# A nanobody against a bacterial nuclear transport factor 2 family protein

The target is a bacterial protein of the nuclear transport factor 2 family, with this sequence: MNHFIQLLEEELLSADVRQSREKMDQFLSADFFEFGSSGKTYDKKSVLENLRQLELKNSQIADFTIVVEEESLVICSYRLLLNSFPHSFRSSVWCNNNDEWQMRFHQASKID

The starting nanobody, numbered sequentially along its chain, is: EVQLVESGGGLVQAGGSLRLSCVASGISIDLKNMAWYRQPPGNERDWVATIVFSRIEYADSVKGRFTVSRDNAKNTLYLQMNSLEPEDTATYYCWDFNRNIWGQGTLVTVSS

Every structure and outcome here is a computed prediction, untested by experiment.

## CDR2 and CDR3 across the target's helices and strands

The binder's F53 rests on target E11, Q26 and F27, while its N98 hydrogen-bonds with target N96 and W101 and touches D99. Would swapping the starting design for the F53→L, N98→R variant improve predicted binding?

No, it is a setback, and no reliable pose emerges. A lost aromatic ring or a bulkier residue at 98 could be responsible, but this step cannot separate them.

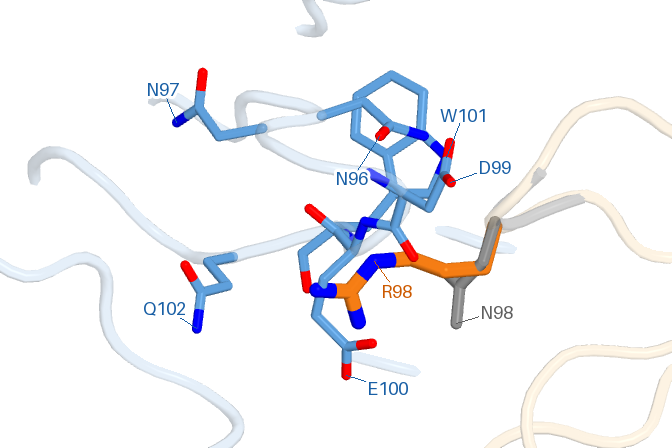
N98→R, overlaid on the earlier pose near target N96, D99 and W101, with the old side chain gray, the new one orange and target residues blue. Dashes in these pictures mark polar contacts in a single prediction; only those that persist from model to model count as bonds in the text.

Consider S54→H with R99→Q, where the binder's S54 hydrogen-bonds to target E11 and its R99 lies against target D99. Does the pair raise, lower or preserve predicted binding?

It lowers it, leaving the binder's placement uncertain. Histidine may fit poorly in serine's place, and glutamine removes a positive charge beside an acid. Either could matter.

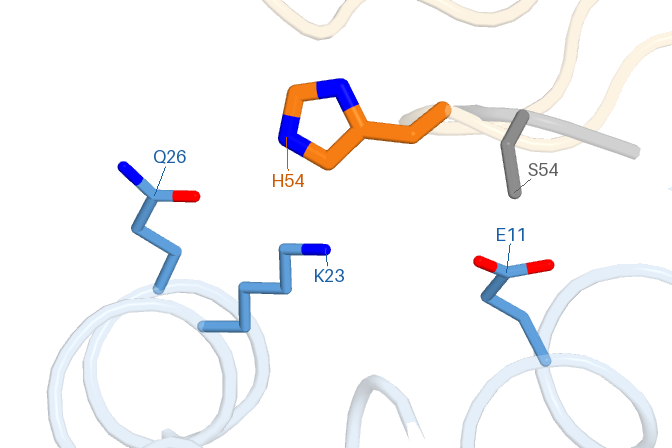
S54→H with target E11, K23 and Q26.

Does F53→G with E57→D do anything to modelled binding? The binder's F53 covers target E11, Q26 and F27, and its E57 sits near the like-charged target E10.

Yes, it weakens it, and the complex cannot be placed with confidence. Glycine strips away the whole ring, a plausible cost, though neither mutation is tested alone.

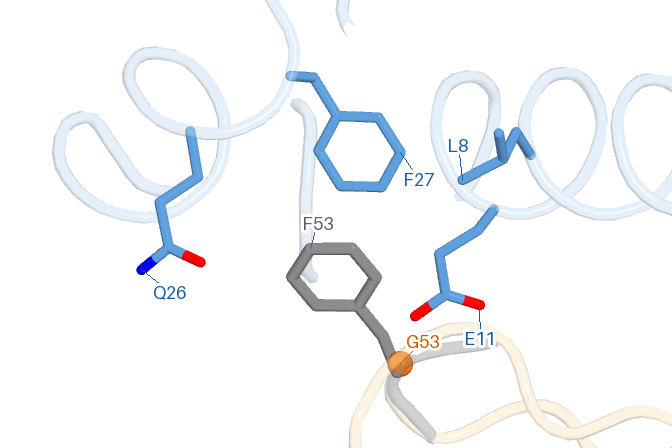
F53→G, overlaid on the earlier pose with target L8, E11, Q26 and F27.

Does S54→V, which replaces the binder's hydrogen-bond partner for target E11, leave predicted binding intact?

No, it impairs binding and yields no dependable pose. Valine has no hydroxyl to offer the carboxylate. Together with the histidine variant, this suggests the site prefers a small hydrogen-bond donor.

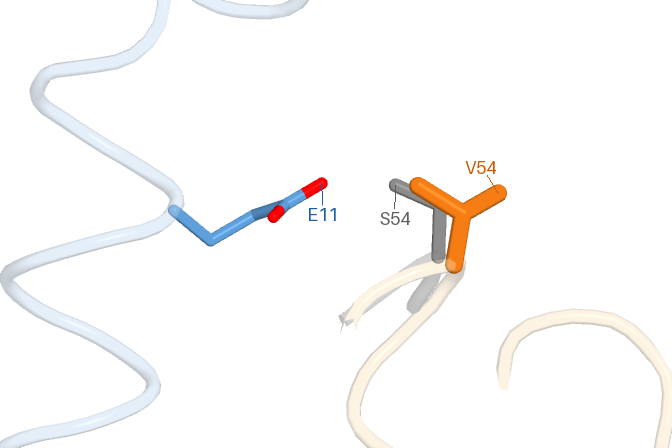
S54→V, overlaid on the earlier pose beside target E11.

The binder's E57 lies close to another acid, target E10. Would ordering E57→Q give me a binder predicted to be better than the one I have?

No, a worse one, with no settled pose. Removing a like charge might be expected to help, and the starting contacts do not explain why it fails to.

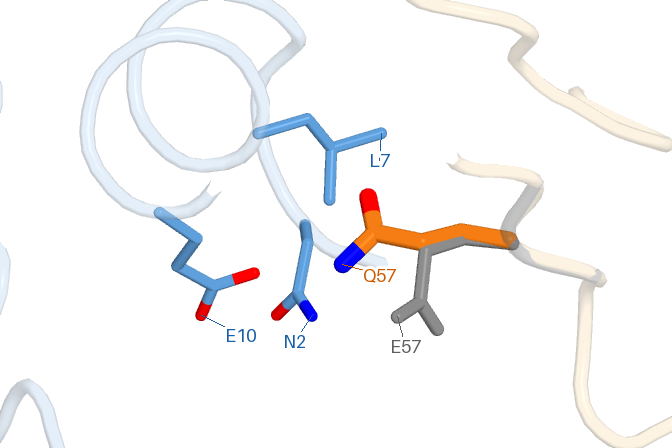
E57→Q, overlaid on the earlier pose with target N2, L7 and E10.

Should I prioritize V52→I, given that the binder's V52 nestles against L7, L8 and E11 on a target helix?

No, deprioritize it: predicted binding falls and the pose becomes uncertain. The space may be too snug for an extra carbon. The starting design remains the incumbent, the best so far.

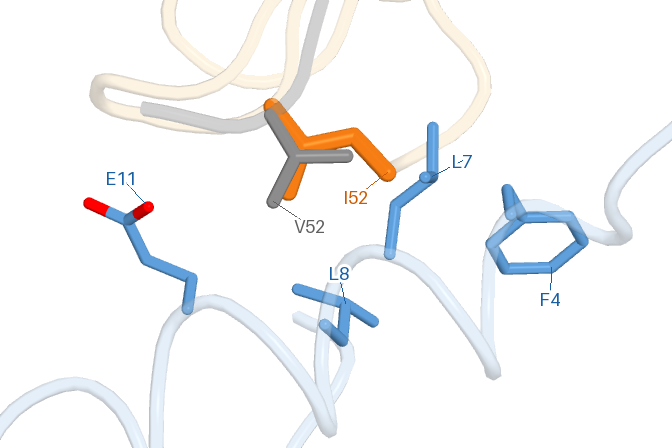
V52→I, overlaid on the earlier pose with target F4, L7, L8 and E11.

## The E71 loop and the helical patch

In CDR3, the binder's N100 only grazes target E71. Would swapping the incumbent for the N100→K variant improve predicted binding?

Yes, it is a large improvement, and this variant becomes the incumbent. K100 lies along target E71, forms a salt bridge with it, and hydrogen-bonds to its backbone and to S72. Lysine's reach and positive charge probably suit this acidic loop.

Other contacts shift too. The binder's F53 trades target Q26 for L8, its R55 meets E11, and its E57 bonds to the backbone of target N2, while its N98 loses the bond to W101.

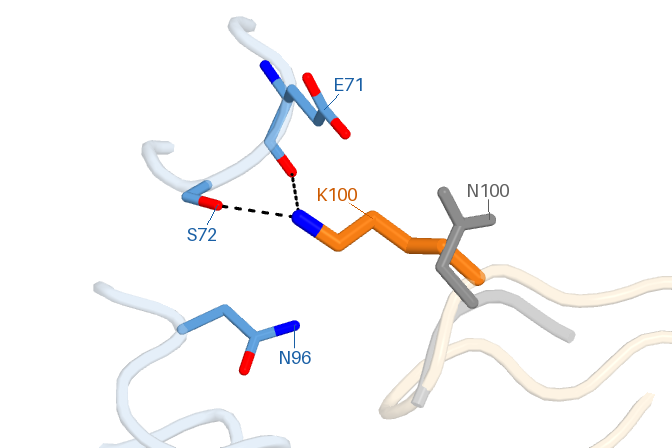
N100→K with target E71, S72 and N96.

Consider F53→Y, where the binder's ring now sits on target L8, E11 and F27. Does it raise, lower or preserve predicted binding?

It raises it, and Y53 joins the incumbent. Tyrosine touches the same residues, so the contacts do not explain the gain. It may help by keeping the aromatic packing while adding a hydroxyl near polar groups.

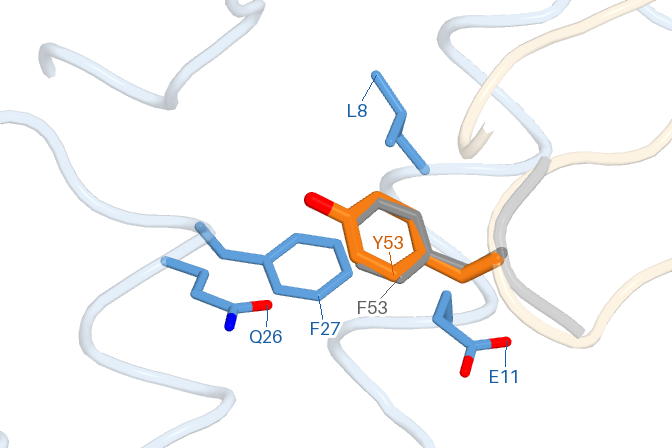
F53→Y with target L8, E11, Q26 and F27.

## CDR1 and the target's N-terminal end

The binder's K32 forms a salt bridge with target E100, and its N33 just brushes target L8. Does K32→I with N33→L do anything to predicted binding?

Not really, it is neutral, so the incumbent stays. I32 loses the bridge and only skims target Q26, while L33 settles on target L8 and W101. The binder's N98 also gains contacts with target E100 and W101. The gains may offset the loss, or the bridge may be worth little.

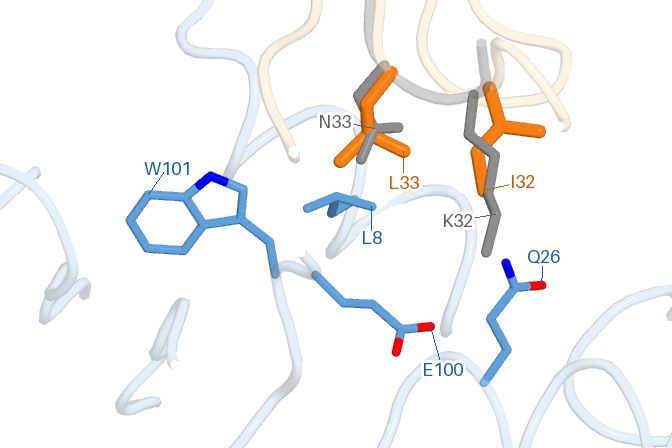
K32→I and N33→L with target L8, Q26, E100 and W101.

Does K32→R, which keeps the charge on the binder residue paired with target E100, leave predicted binding intact?

No, it impairs it severely. R32 pairs with target D99 instead, as does the binder's R99. The binder's R55 moves its salt bridge from target E11 to E10, and its K100 loses the bond to S72. The bulkier arginine seems to pull the interface into a poorer arrangement.

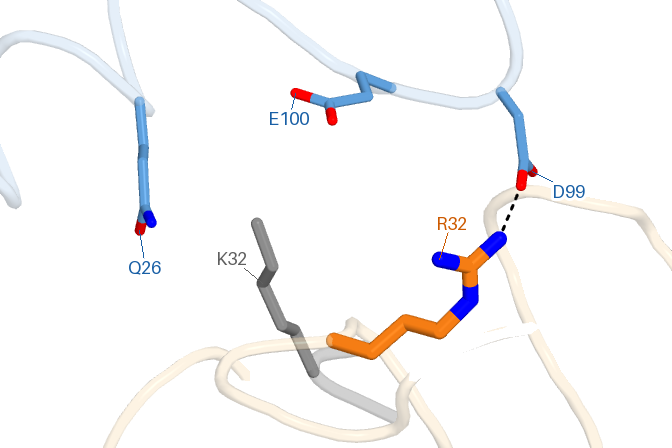
K32→R with target Q26, D99 and E100.

Would ordering K32→N with E57→D give me a better binder, as modelled? The binder's K32 pairs with target E100, while its E57 hydrogen-bonds to target N2, touches L7 and lies near E10.

Yes, a better binder, and both mutations are carried forward. N32 gives up the salt bridge and hardly reaches target Q26. D57 bonds to both the side chain and backbone of target N2 and is no longer close to E10. The binder's Y53 gains a hydrogen bond to target Q26, and its N98 meets target E100. The shorter acid may fit better, but the credit cannot be divided.

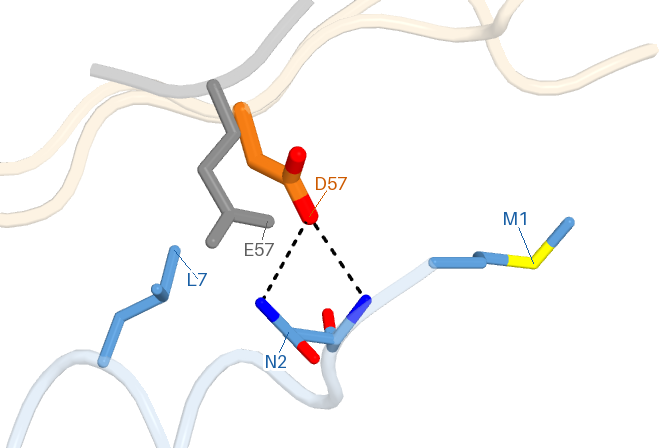
E57→D with target M1, N2 and L7.

## The hydrophobic core and its polar rim

Should I prioritize V52→E with Y53→F? The binder's V52 sits on target F4, L7 and L8, and its Y53 contacts L8, E11 and F27 and hydrogen-bonds to Q26.

No, deprioritize it: predicted binding falls sharply, with no trustworthy pose. Burying a charge among hydrophobic side chains is the likely problem, although the lost hydroxyl may contribute.

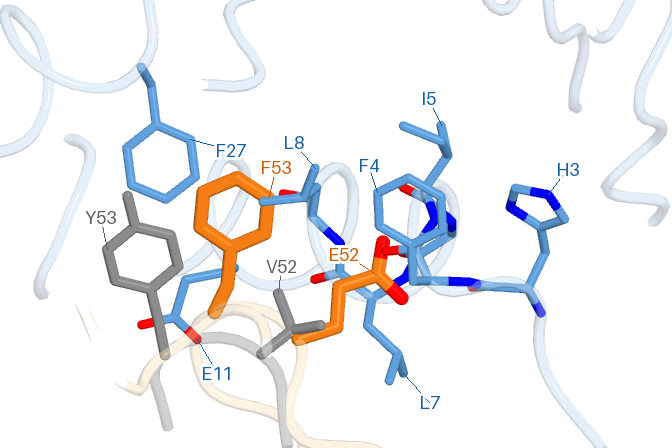
V52→E and Y53→F, overlaid on the earlier pose with target F4, L7, L8, E11 and F27.

The binder's K100 touches target E71 and N96 and hydrogen-bonds to S72 and the E71 backbone. Would swapping the incumbent for the K100→N variant improve predicted binding?

No, it is a large setback. Asparagine again scarcely reaches target E71. The binder's V52 loses target F4 and its Y53 loses L8 and the Q26 bond, despite new contacts with F4 and L7 elsewhere. This reversal supports the idea that lysine anchors the pose.

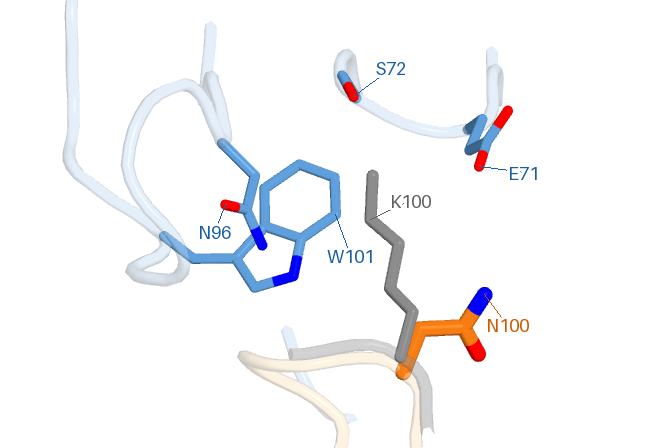
K100→N with target E71, S72, N96 and W101.

Consider F97→Y, where the binder's ring leans on target F4 and its backbone bonds to target W101. Does it raise, lower or preserve predicted binding?

It preserves it, and the incumbent keeps F97. Tyrosine makes the same contacts, its hydroxyl apparently finding no partner.

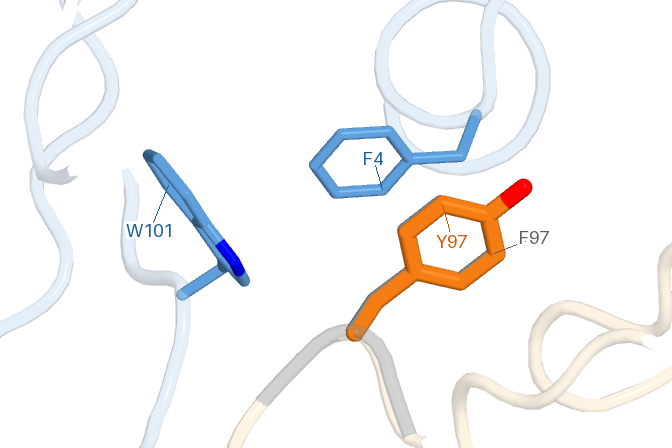
F97→Y with target F4 and W101.

Does N98→F do anything to predicted binding? The binder's N98 makes a backbone hydrogen bond with target N96 and lies against D99 and E100.

Yes, it weakens it greatly, and no convincing pose remains. A large nonpolar ring probably suits this acidic turn poorly. The earlier arginine variant is also consistent with limited room here.

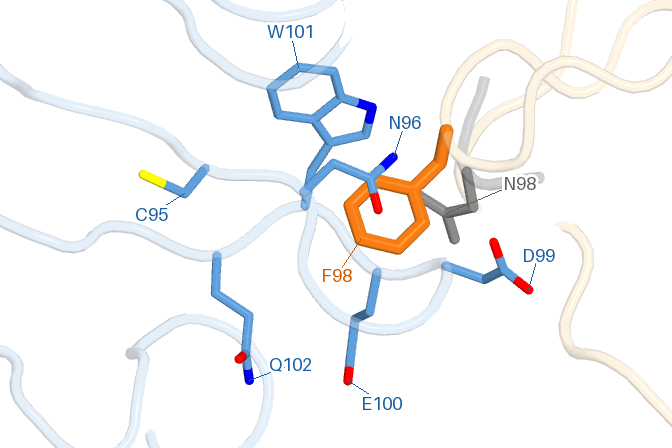
N98→F, overlaid on the earlier pose with target N96, D99, E100 and W101.

The binder's S54 hydrogen-bonds to target E11. Its R55 lies across target L7, E10 and E11, bonding to the E10 backbone and forming a salt bridge with E11. Does S54→R with R55→F leave predicted binding intact?

No, it impairs it badly, and the placement is unresolved. Both of these partners for target E11 are replaced at once. An arginine at 54 apparently cannot stand in for them, perhaps for lack of space.

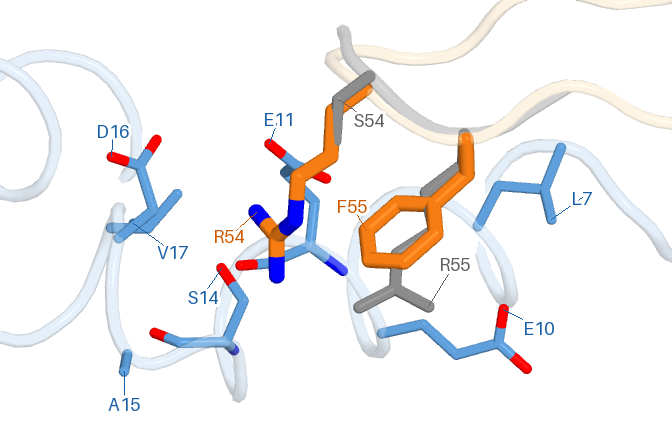
S54→R and R55→F, overlaid on the earlier pose with target L7, E10, E11 and S14.

Would ordering Y53→F with F97→L give me a better predicted binder? The binder's Y53 covers target L8, E11 and F27 and bonds to Q26, while its F97 contacts target F4 and W101.

No, a worse one. F53 loses target Q26 but keeps its other contacts. L97 retains both of its partners, and the binder's N98 regains a bond to W101. Since tyrosine alone outperformed phenylalanine earlier, the missing hydroxyl probably accounts for some of the decline, though leucine may also cost something.

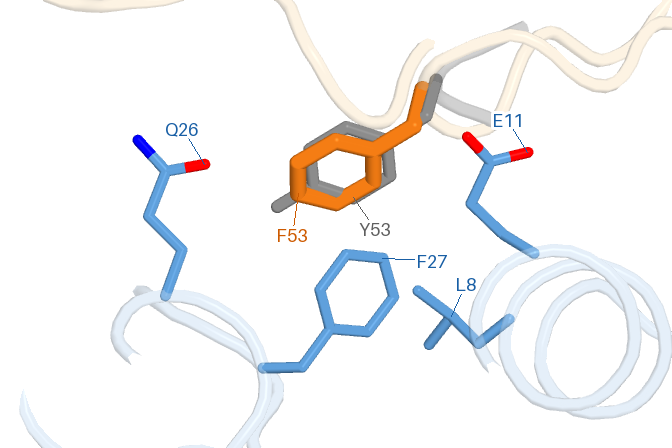
Y53→F with target L8, E11, Q26 and F27.

Should I prioritize N32→T with R55→E? The binder's N32 is only faintly in touch with target Q26, and its R55 spans target L7, E10 and E11, forming a salt bridge with E11.

No, deprioritize it: predicted binding drops steeply. T32 makes no lasting contact. E55 lies on the same residues but puts a negative charge beside target E10 and E11, and the binder's Y53 loses Q26. Repulsion is the likeliest cause, though the two mutations are not separated.

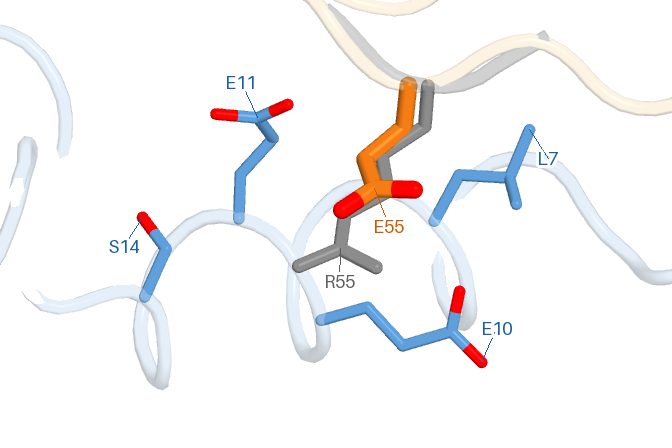
R55→E with target L7, E10, E11 and S14.

The binder's D57 hydrogen-bonds to the side chain and backbone of target N2. Would swapping the incumbent for the D57→S variant improve predicted binding?

No, it is a setback. Serine loses those bonds and merely brushes target L7. With glutamine also unfavorable earlier, the site seems to prefer a carboxylate.

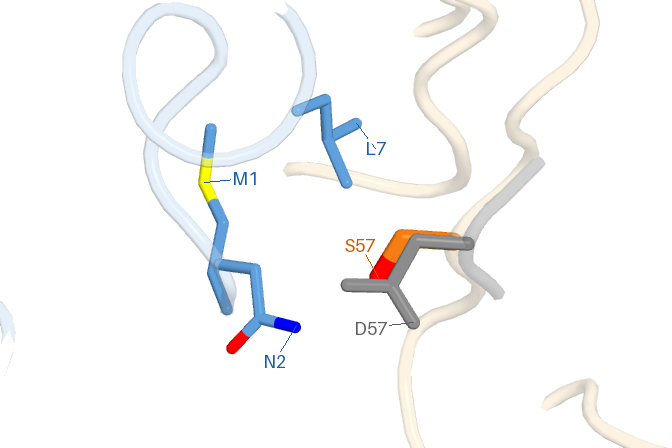
D57→S with target M1, N2 and L7.

## What this target wants from a binder

The best design overall carries K32→N, F53→Y, E57→D and N100→K. It has a confidently modelled interface and is predicted to bind far better than the start.

Its sequence is: EVQLVESGGGLVQAGGSLRLSCVASGISIDLNNMAWYRQPPGNERDWVATIVYSRIDYADSVKGRFTVSRDNAKNTLYLQMNSLEPEDTATYYCWDFNRKIWGQGTLVTVSS

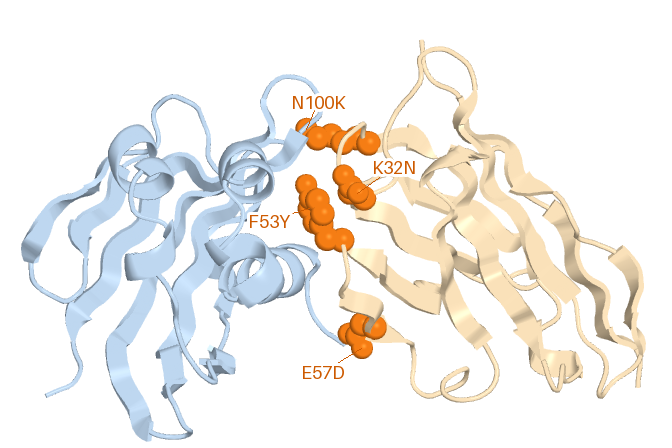
The final complex, with the target pale blue, the binder pale orange and the side chains that differ from the start as orange spheres.

The predictions favor a hydrophobic center on target F4, L7, L8 and F27, covered by the binder's T50, V52, Y53 and F97, with its W47 on target M1. Binder position 52 does best as a compact valine, position 53 as a tyrosine that can also reach target Q26, and position 97 as either phenylalanine or tyrosine.

Around that center, they favor well-placed polar groups. The binder's K100 at target E71 and S72 is the clearest single gain. Its small S54 and positive R55 serve target E11, its D57 holds target N2, and its N98 and R99 lie by target D99. Binder position 32 does not appear to need its salt bridge.

The predictions disfavor extra bulk at binder positions 52, 54 and 98, arginine at 32, and loss of the hydroxyl at 54 or the acid at 57. They also argue against an acid at 52 or 55, although those mutations are seen only in combination with others.